# Fitting a Nanobody to a Bacteroidales Dipeptidase

How does a binder grip a surface where charged and greasy groups lie side by side? Covering hydrocarbon is generally favorable, but a charge stripped of water needs a new partner. That was the problem posed by a patch of helices and loops on a dipeptidase from Bacteroidales.

The target sequence: LCHNGSNDICDSARGDAEWGGLSPFGKEVVAEMNRLGILVDVSHAAESTFYDALEISTQPIIASHSSARALCNHPRNLTDDQLKALAEKQGVVQVCLYKGFINEDAEKASLTDAIRHINHIADLIGINHVGIGSDFDGDGELIGCRASNELINITLRLLKDGYKENDIAKIWGGNLLRIMSRVQSAYNG

The starting nanobody (VHH): QVQLVESGGGSVQAGGSLRLSCAASGNILDLYAVGWFRQGPGKEREGVASINVARGSTYYTDSVKGRFTISQDNAKNTIYLQMNSLKPEDTAMYFCAGKGELDGLPDRPENYDYWGRGTQVTVSS

In silico complex, binder last:
Amino acid sequence: LCHNGSNDICDSARGDAEWGGLSPFGKEVVAEMNRLGILVDVSHAAESTFYDALEISTQPIIASHSSARALCNHPRNLTDDQLKALAEKQGVVQVCLYKGFINEDAEKASLTDAIRHINHIADLIGINHVGIGSDFDGDGELIGCRASNELINITLRLLKDGYKENDIAKIWGGNLLRIMSRVQSAYNG
Amino acid sequence: QVQLVESGGGSVQAGGSLRLSCAASGNILDLYAVGWFRQGPGKEREGVASINVARGSTYYTDSVKGRFTISQDNAKNTIYLQMNSLKPEDTAMYFCAGKGELDGLPDRPENYDYWGRGTQVTVSS
Repeated sequence: LCHNGSNDICDSARGDAEWGGLSPFGKEVVAEMNRLGILVDVSHAAESTFYDALEISTQPIIASHSSARALCNHPRNLTDDQLKALAEKQGVVQVCLYKGFINEDAEKASLTDAIRHINHIADLIGINHVGIGSDFDGDGELIGCRASNELINITLRLLKDGYKENDIAKIWGGNLLRIMSRVQSAYNG
Repeated sequence: QVQLVESGGGSVQAGGSLRLSCAASGNILDLYAVGWFRQGPGKEREGVASINVARGSTYYTDSVKGRFTISQDNAKNTIYLQMNSLKPEDTAMYFCAGKGELDGLPDRPENYDYWGRGTQVTVSS
């Protein structure tokens, strides 16, 4: 819906508040996205925009790269109340691996921190609502997981933490595919 | 295949303590979580506490925080609920439940697959 600044559609998590959430045009955009089978993504959105999108959308929505604010207090991250609201509407949060969103001291951000975010969300709202949103593009390196070829370390830690193969399949893409299929199946022309 | 059997219920005066036990048949580590629920007279069944069996993380409903403690003993294949500072409003049938899938909120009864028969807790004023 937006990125690092507010626009004609909505307020962003980092920009000046202009609309207090979705603009009137932004509400029309969300409704049209639902009609067209396009997945609504709120990762850059202000908290007010997040709740407006959940209220307006007739389909599940996604936060494609946001982490838990309870563990890292950043405006790009979702509060526990936001996570619960997202799950009540059958949505998915893809945990962002960006070091600045997983540890308040970004230089100490590690694979263990990323796993803590996944565990927090799965324990709070269940396995059907959590995934991984990779953000390694030049600024997402973690201690113990610095590149895409080290993503197996995440899977190994999830196994150690009691996740089963089916749970891990959901985290690595099954949940995203589920909501994409549901949203796309609403489109008939 | 997990069967759950509660014990430790009974009558106690307000301010007293009880410890409920939930013994599992089969490996408790085959579950994702074990929760305690309660149902008072004329009320819906509500979540009290839960524990993730692999990691030991816990949840408590607000009305019992600081008074109740859920714990796990894997050697005995048992989950405990220590209930301290009991109040008359804690009077209920208490149920142990097992979560076979990591799906949904931990305080919702519909997200649990295995249920015990319950044990009565009565707190007199």

All structures and binding effects here were computed, and none was tested by experiment. Residues are numbered sequentially along each chain, without an antibody scheme.

At the outset, the nanobody's binding loops CDR1 and CDR2 met the target around D167 and D123, respectively, while CDR3 reached I125, I127 and E88. Each variant carried one substitution and was compared with the working design, the best one so far.

## 1. R55T

Threonine replaced R55 in CDR2. The arginine had formed a salt bridge with target D123, hydrogen-bonded to the backbone of D161, and rested against N119, D161 and Y163.

The result was a predicted loss, and R55 stayed. The variant could not be placed reliably on the target, but threonine was probably too short to span these partners, and it had no charge to offer.

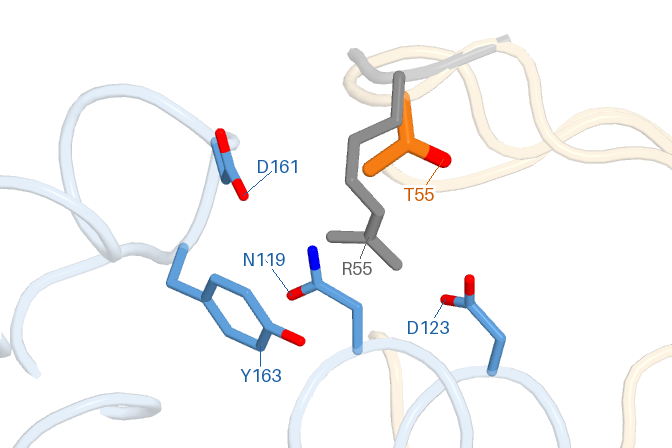
R55T laid onto the earlier pose, with the old side chain gray, the new one orange, and target N119, D123, D161 and Y163 blue. The close-ups each come from a single predicted structure, whose polar contacts are dashed; only those that persist from model to model count as bonds in the text.

## 2. R55Q

Glutamine, longer than threonine, was tried in place of the same arginine between target D123 and D161.

This too was expected to reduce affinity, and it was dropped. No dependable pose emerged. An amide can donate hydrogen bonds, but it presumably could not make up for arginine's reach and salt bridge.

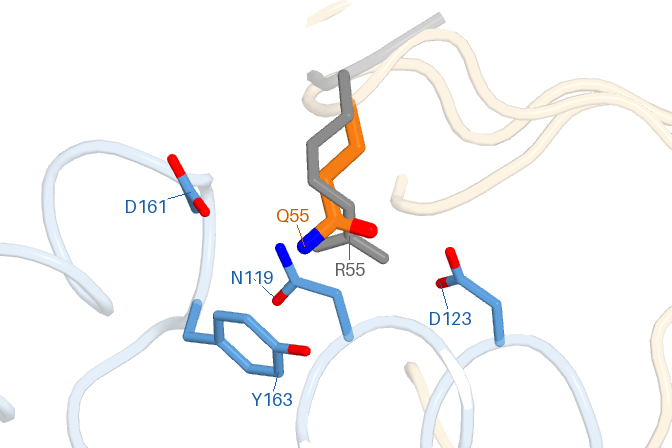
R55Q laid onto the earlier pose, beside target N119, D123, D161 and Y163.

## 3. A54G

Next door in CDR2, A54 only grazed target D161 and G162. Glycine removed its methyl group.

A predicted loss followed, so alanine remained. The variant's placement was uncertain, and such light contacts explained little. Glycine may have loosened the loop that presented R55.

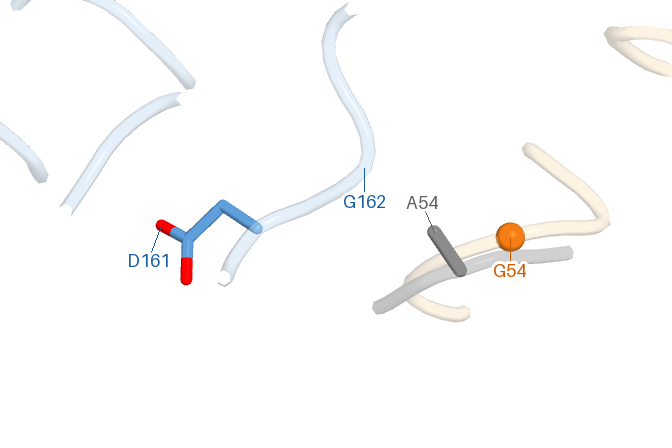
A54G with target D161 and G162.

## 4. P106V

In CDR3, valine replaced P106, which had made only glancing contact with target D123 and L124.

The predicted gain was large, and this became the working design. V106 packed against L124, and their backbones formed a hydrogen bond. Proline lacks the backbone NH that valine supplies, a likely source of the benefit. Elsewhere, binder R55 and Y59 gained hydrogen bonds to target Y163 and K84, respectively, and binder L105 settled against E88, although binder Y32 lost its packing on D167.

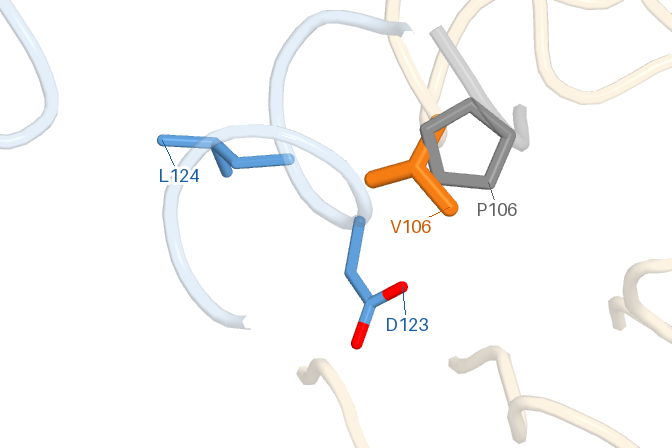
P106V with target D123 and L124.

## 5. L102P

Proline replaced L102 in CDR3. The leucine had lain against target A122, I127 and Y163 and shared a backbone hydrogen bond with I127.

The substitution was expected to enhance affinity and was carried forward. P102 kept the bond and the packing at I127 alone. Binder Y32 gained a hydrogen bond to target D123 and binder Y59 packed against K84, while binder D103 lost its bond to N128. Perhaps the ring held the loop in a useful shape, outweighing the lost contacts.

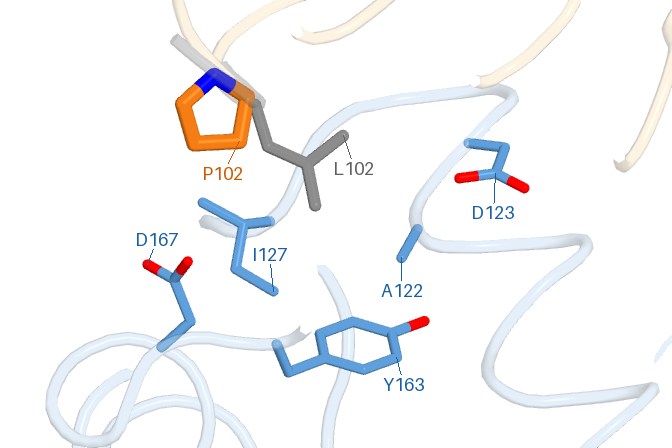
L102P with target A122, D123, I127, Y163 and D167.

## 6. L105R

CDR3's L105, nestled against target K84, E88 and I125, was changed to arginine.

That brought a large predicted loss, and leucine stayed. R105 still packed against K84 and I125 and even formed a salt bridge with E88, but its positive charge sat close to that of K84. Repulsion and the cost of shedding water probably exceeded the bridge's worth.

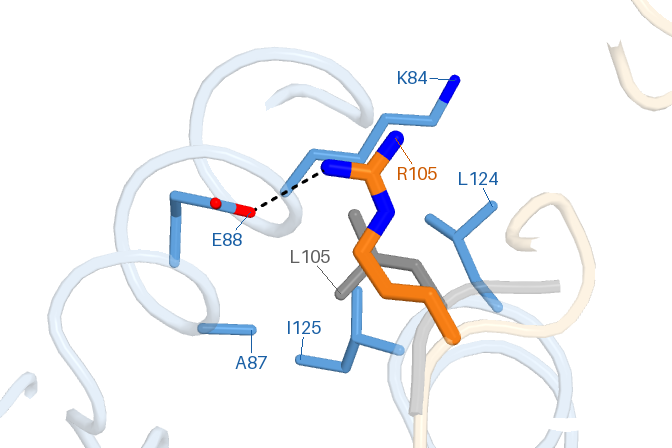
L105R with target K84, A87, E88, L124 and I125.

## 7. D103N

By now, D103 in CDR3 merely brushed target G126, I127 and N128. Asparagine kept its shape and removed its charge.

Predicted affinity was essentially unchanged, and the working design kept aspartate. N103 skimmed the same residues, plus target K170, suggesting that the charge mattered little here.

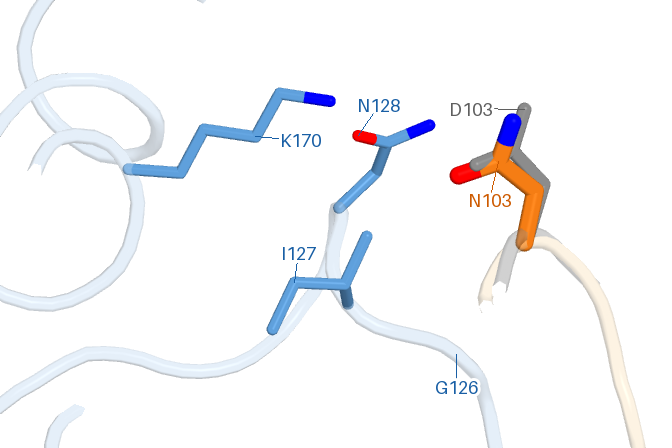
D103N with target G126, I127, N128 and K170.

## 8. D107A

Another CDR3 aspartate, D107, formed a salt bridge with target K84. It was trimmed to alanine.

The change was expected to reduce affinity and was set aside. A107 found no lasting contact with the target, so the missing charge pair was the likely cause.

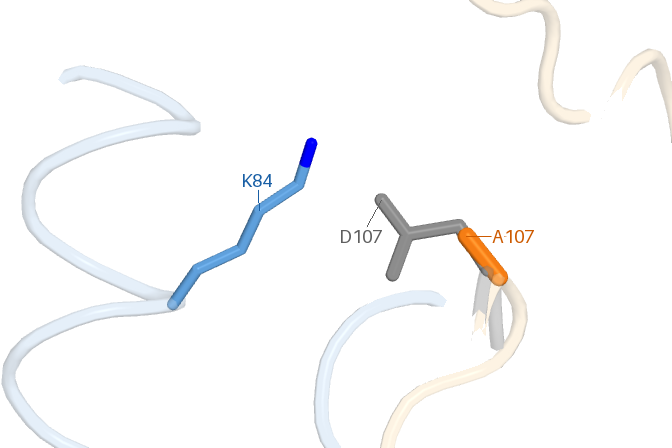
D107A with target K84.

## 9. R108Y

Tyrosine took the place of R108 in CDR3, the salt-bridge partner of target E88.

The prediction came out about level, and arginine was retained. Y108 hydrogen-bonded to E88 and leaned against it, while binder N52, Y59 and L105 lost packing against target D123, K84 and E88, respectively. The new interactions may have roughly balanced those given up.

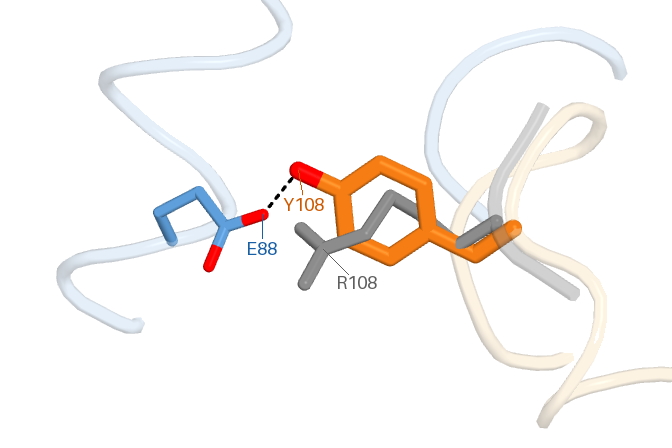
R108Y with target E88.

## 10. Y59V

Y59 in CDR2 hydrogen-bonded to target K84 and packed against K84 and L124. It was exchanged for the smaller valine.

A predicted gain made this the working design. V59 sat against target D123 and L124, although binder Y32 and N52 lost their hydrogen bonds to D123, and N52 its packing there. A compact hydrophobic group may have suited this helix better, but the contacts alone did not explain the result.

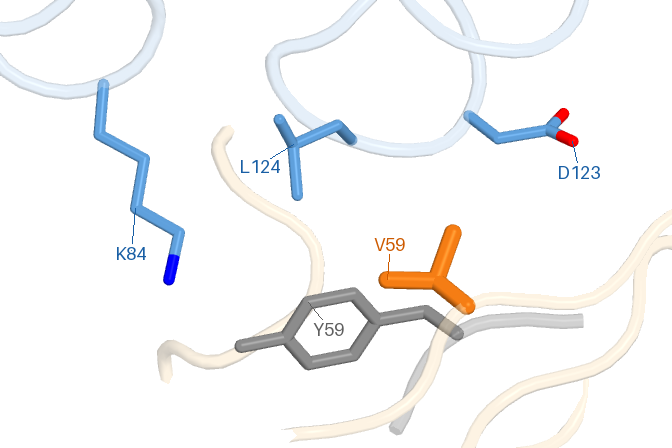
Y59V with target K84, D123 and L124.

## 11. R55E

Glutamate reversed the charge of binder R55, which now hydrogen-bonded to target Y163 as well as engaging N119, D123 and D161.

Affinity was expected to fall sharply, and the variant was discarded. The nanobody adopted a different pose, in which E55 had no stable target contact. The acidic D123 and D161 plausibly repelled the new carboxylate.

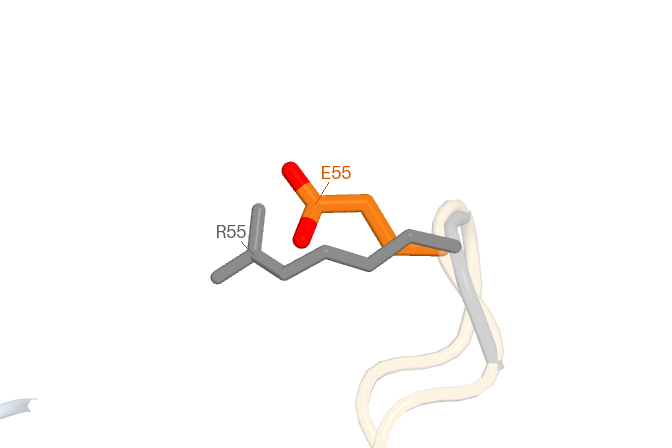
R55E, with the old binder laid onto the new pose.

## 12. V59R

Arginine replaced binder V59, which had rested on target D123 and L124.

The predicted loss was large, so valine remained. Yet R59 kept that packing, formed a salt bridge with target D80, and hydrogen-bonded to the side chain and backbone of target H120. Binder N52 also regained its bond to D123. These contacts did not account for the loss, though confining and dehydrating a long, charged side chain may have been costly.

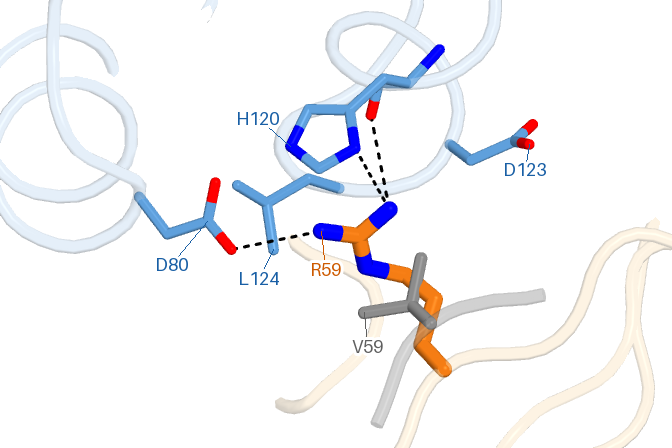
V59R with target D80, H120, D123 and L124.

## 13. L105I

Binder L105, lying against target K84, E88 and I125, was swapped for its isomer, isoleucine.

No appreciable change in affinity was predicted, and leucine was kept. I105 touched the same residues and added target A87. Taken with L105R, this suggested that hydrophobic character mattered more than exact branching.

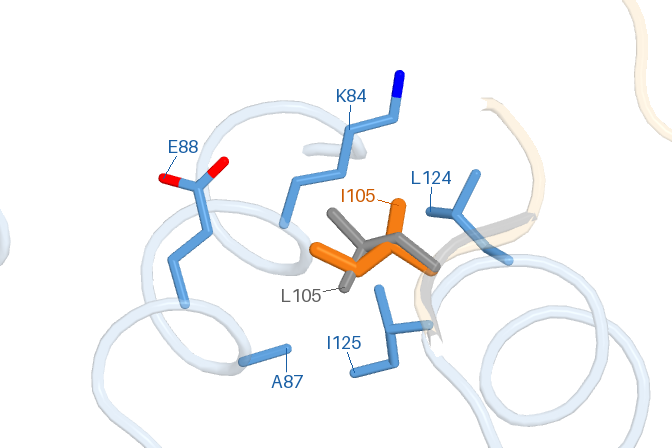
L105I with target K84, A87, E88, L124 and I125.

## 14. D107E

Glutamate lengthened the side chain of binder D107, the partner of target K84, by one carbon.

The substitution was predicted to be roughly neutral and was not adopted. E107 preserved the salt bridge and added packing against K84. Since alanine had fared worse, the negative charge seemed to count for more than the length.

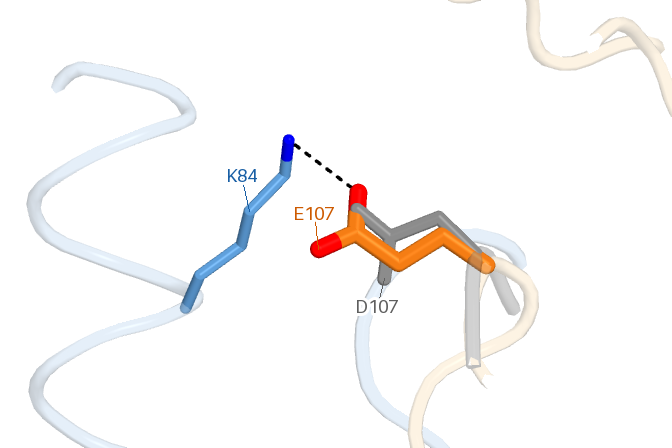
D107E with target K84.

## 15. R55M

Methionine, long but uncharged, replaced binder R55 amid target N119, D123, D161 and Y163.

It was expected to reduce affinity greatly, and the working design stood. Modeling gave no trustworthy pose. A flexible nonpolar chain apparently could not replace the salt bridge and hydrogen bonds.

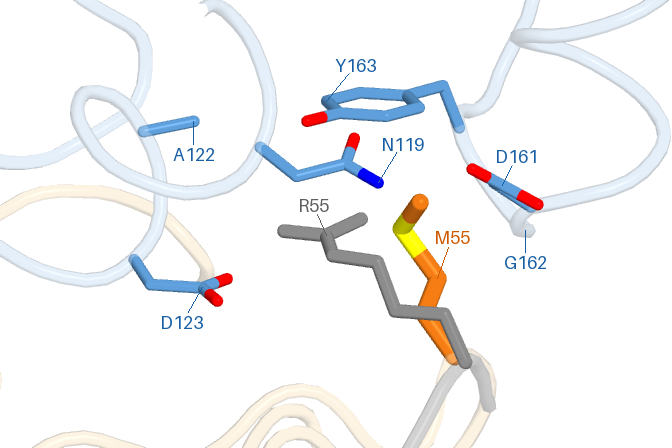
R55M laid onto the earlier pose, beside target N119, D123, D161 and Y163.

## 16. R55K

Lysine preserved the positive charge of binder R55, which linked target D123, Y163 and the D161 backbone.

Even so, a large predicted loss resulted, and arginine stayed. K55 kept the salt bridge with D123, the hydrogen bond to Y163 and the packing against N119 and D161. It lacked the bond to the D161 backbone and the packing against Y163. Charge alone therefore seemed insufficient: arginine's flat guanidinium group could probably serve more partners at once.

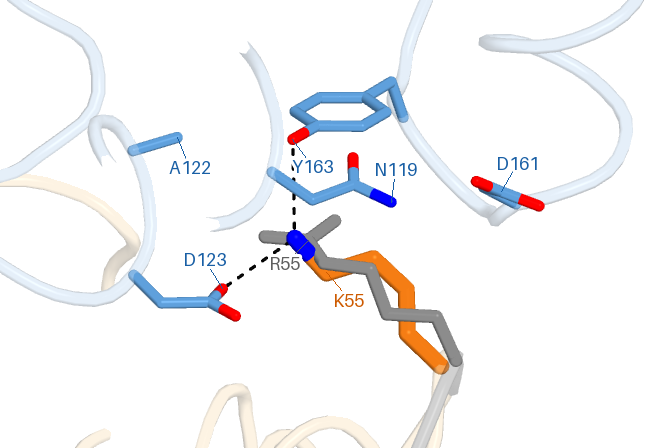
R55K with target N119, A122, D123, D161 and Y163.

## What the predictions favored

The best design overall was Y59V + L102P + P106V, with a confidently modeled interface and a large predicted gain over the start.

Its sequence: QVQLVESGGGSVQAGGSLRLSCAASGNILDLYAVGWFRQGPGKEREGVASINVARGSTVYTDSVKGRFTISQDNAKNTIYLQMNSLKPEDTAMYFCAGKGEPDGLVDRPENYDYWGRGTQVTVSS

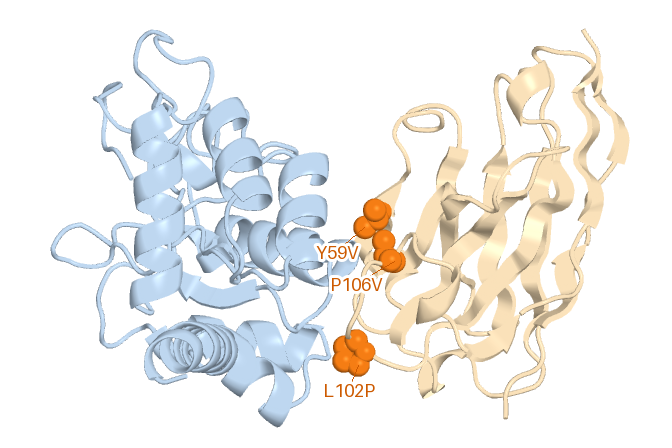
The final complex, with the target pale blue, the binder pale orange, and side chains that differ from the start as orange spheres.

In CDR2, the predictions favored arginine at 55, joining target D123, D161 and Y163, over every replacement tried. They preferred alanine to glycine at 54, and compact valine to tyrosine or arginine at 59. Binder S57 hydrogen-bonded to target D123 and framework K65 paired with target D80, though neither was varied.

In CDR3, they favored proline at 102 and valine at 106, bonded backbone to backbone with target I127 and L124. Position 105 suited leucine or isoleucine, 107 either acid opposite target K84, and 108 arginine or tyrosine against target E88. Position 103 accepted aspartate or asparagine.

The predictions argued against replacing R55, removing the acid at 107, or putting arginine at the hydrophobic positions 59 and 105, even when it made a new salt bridge.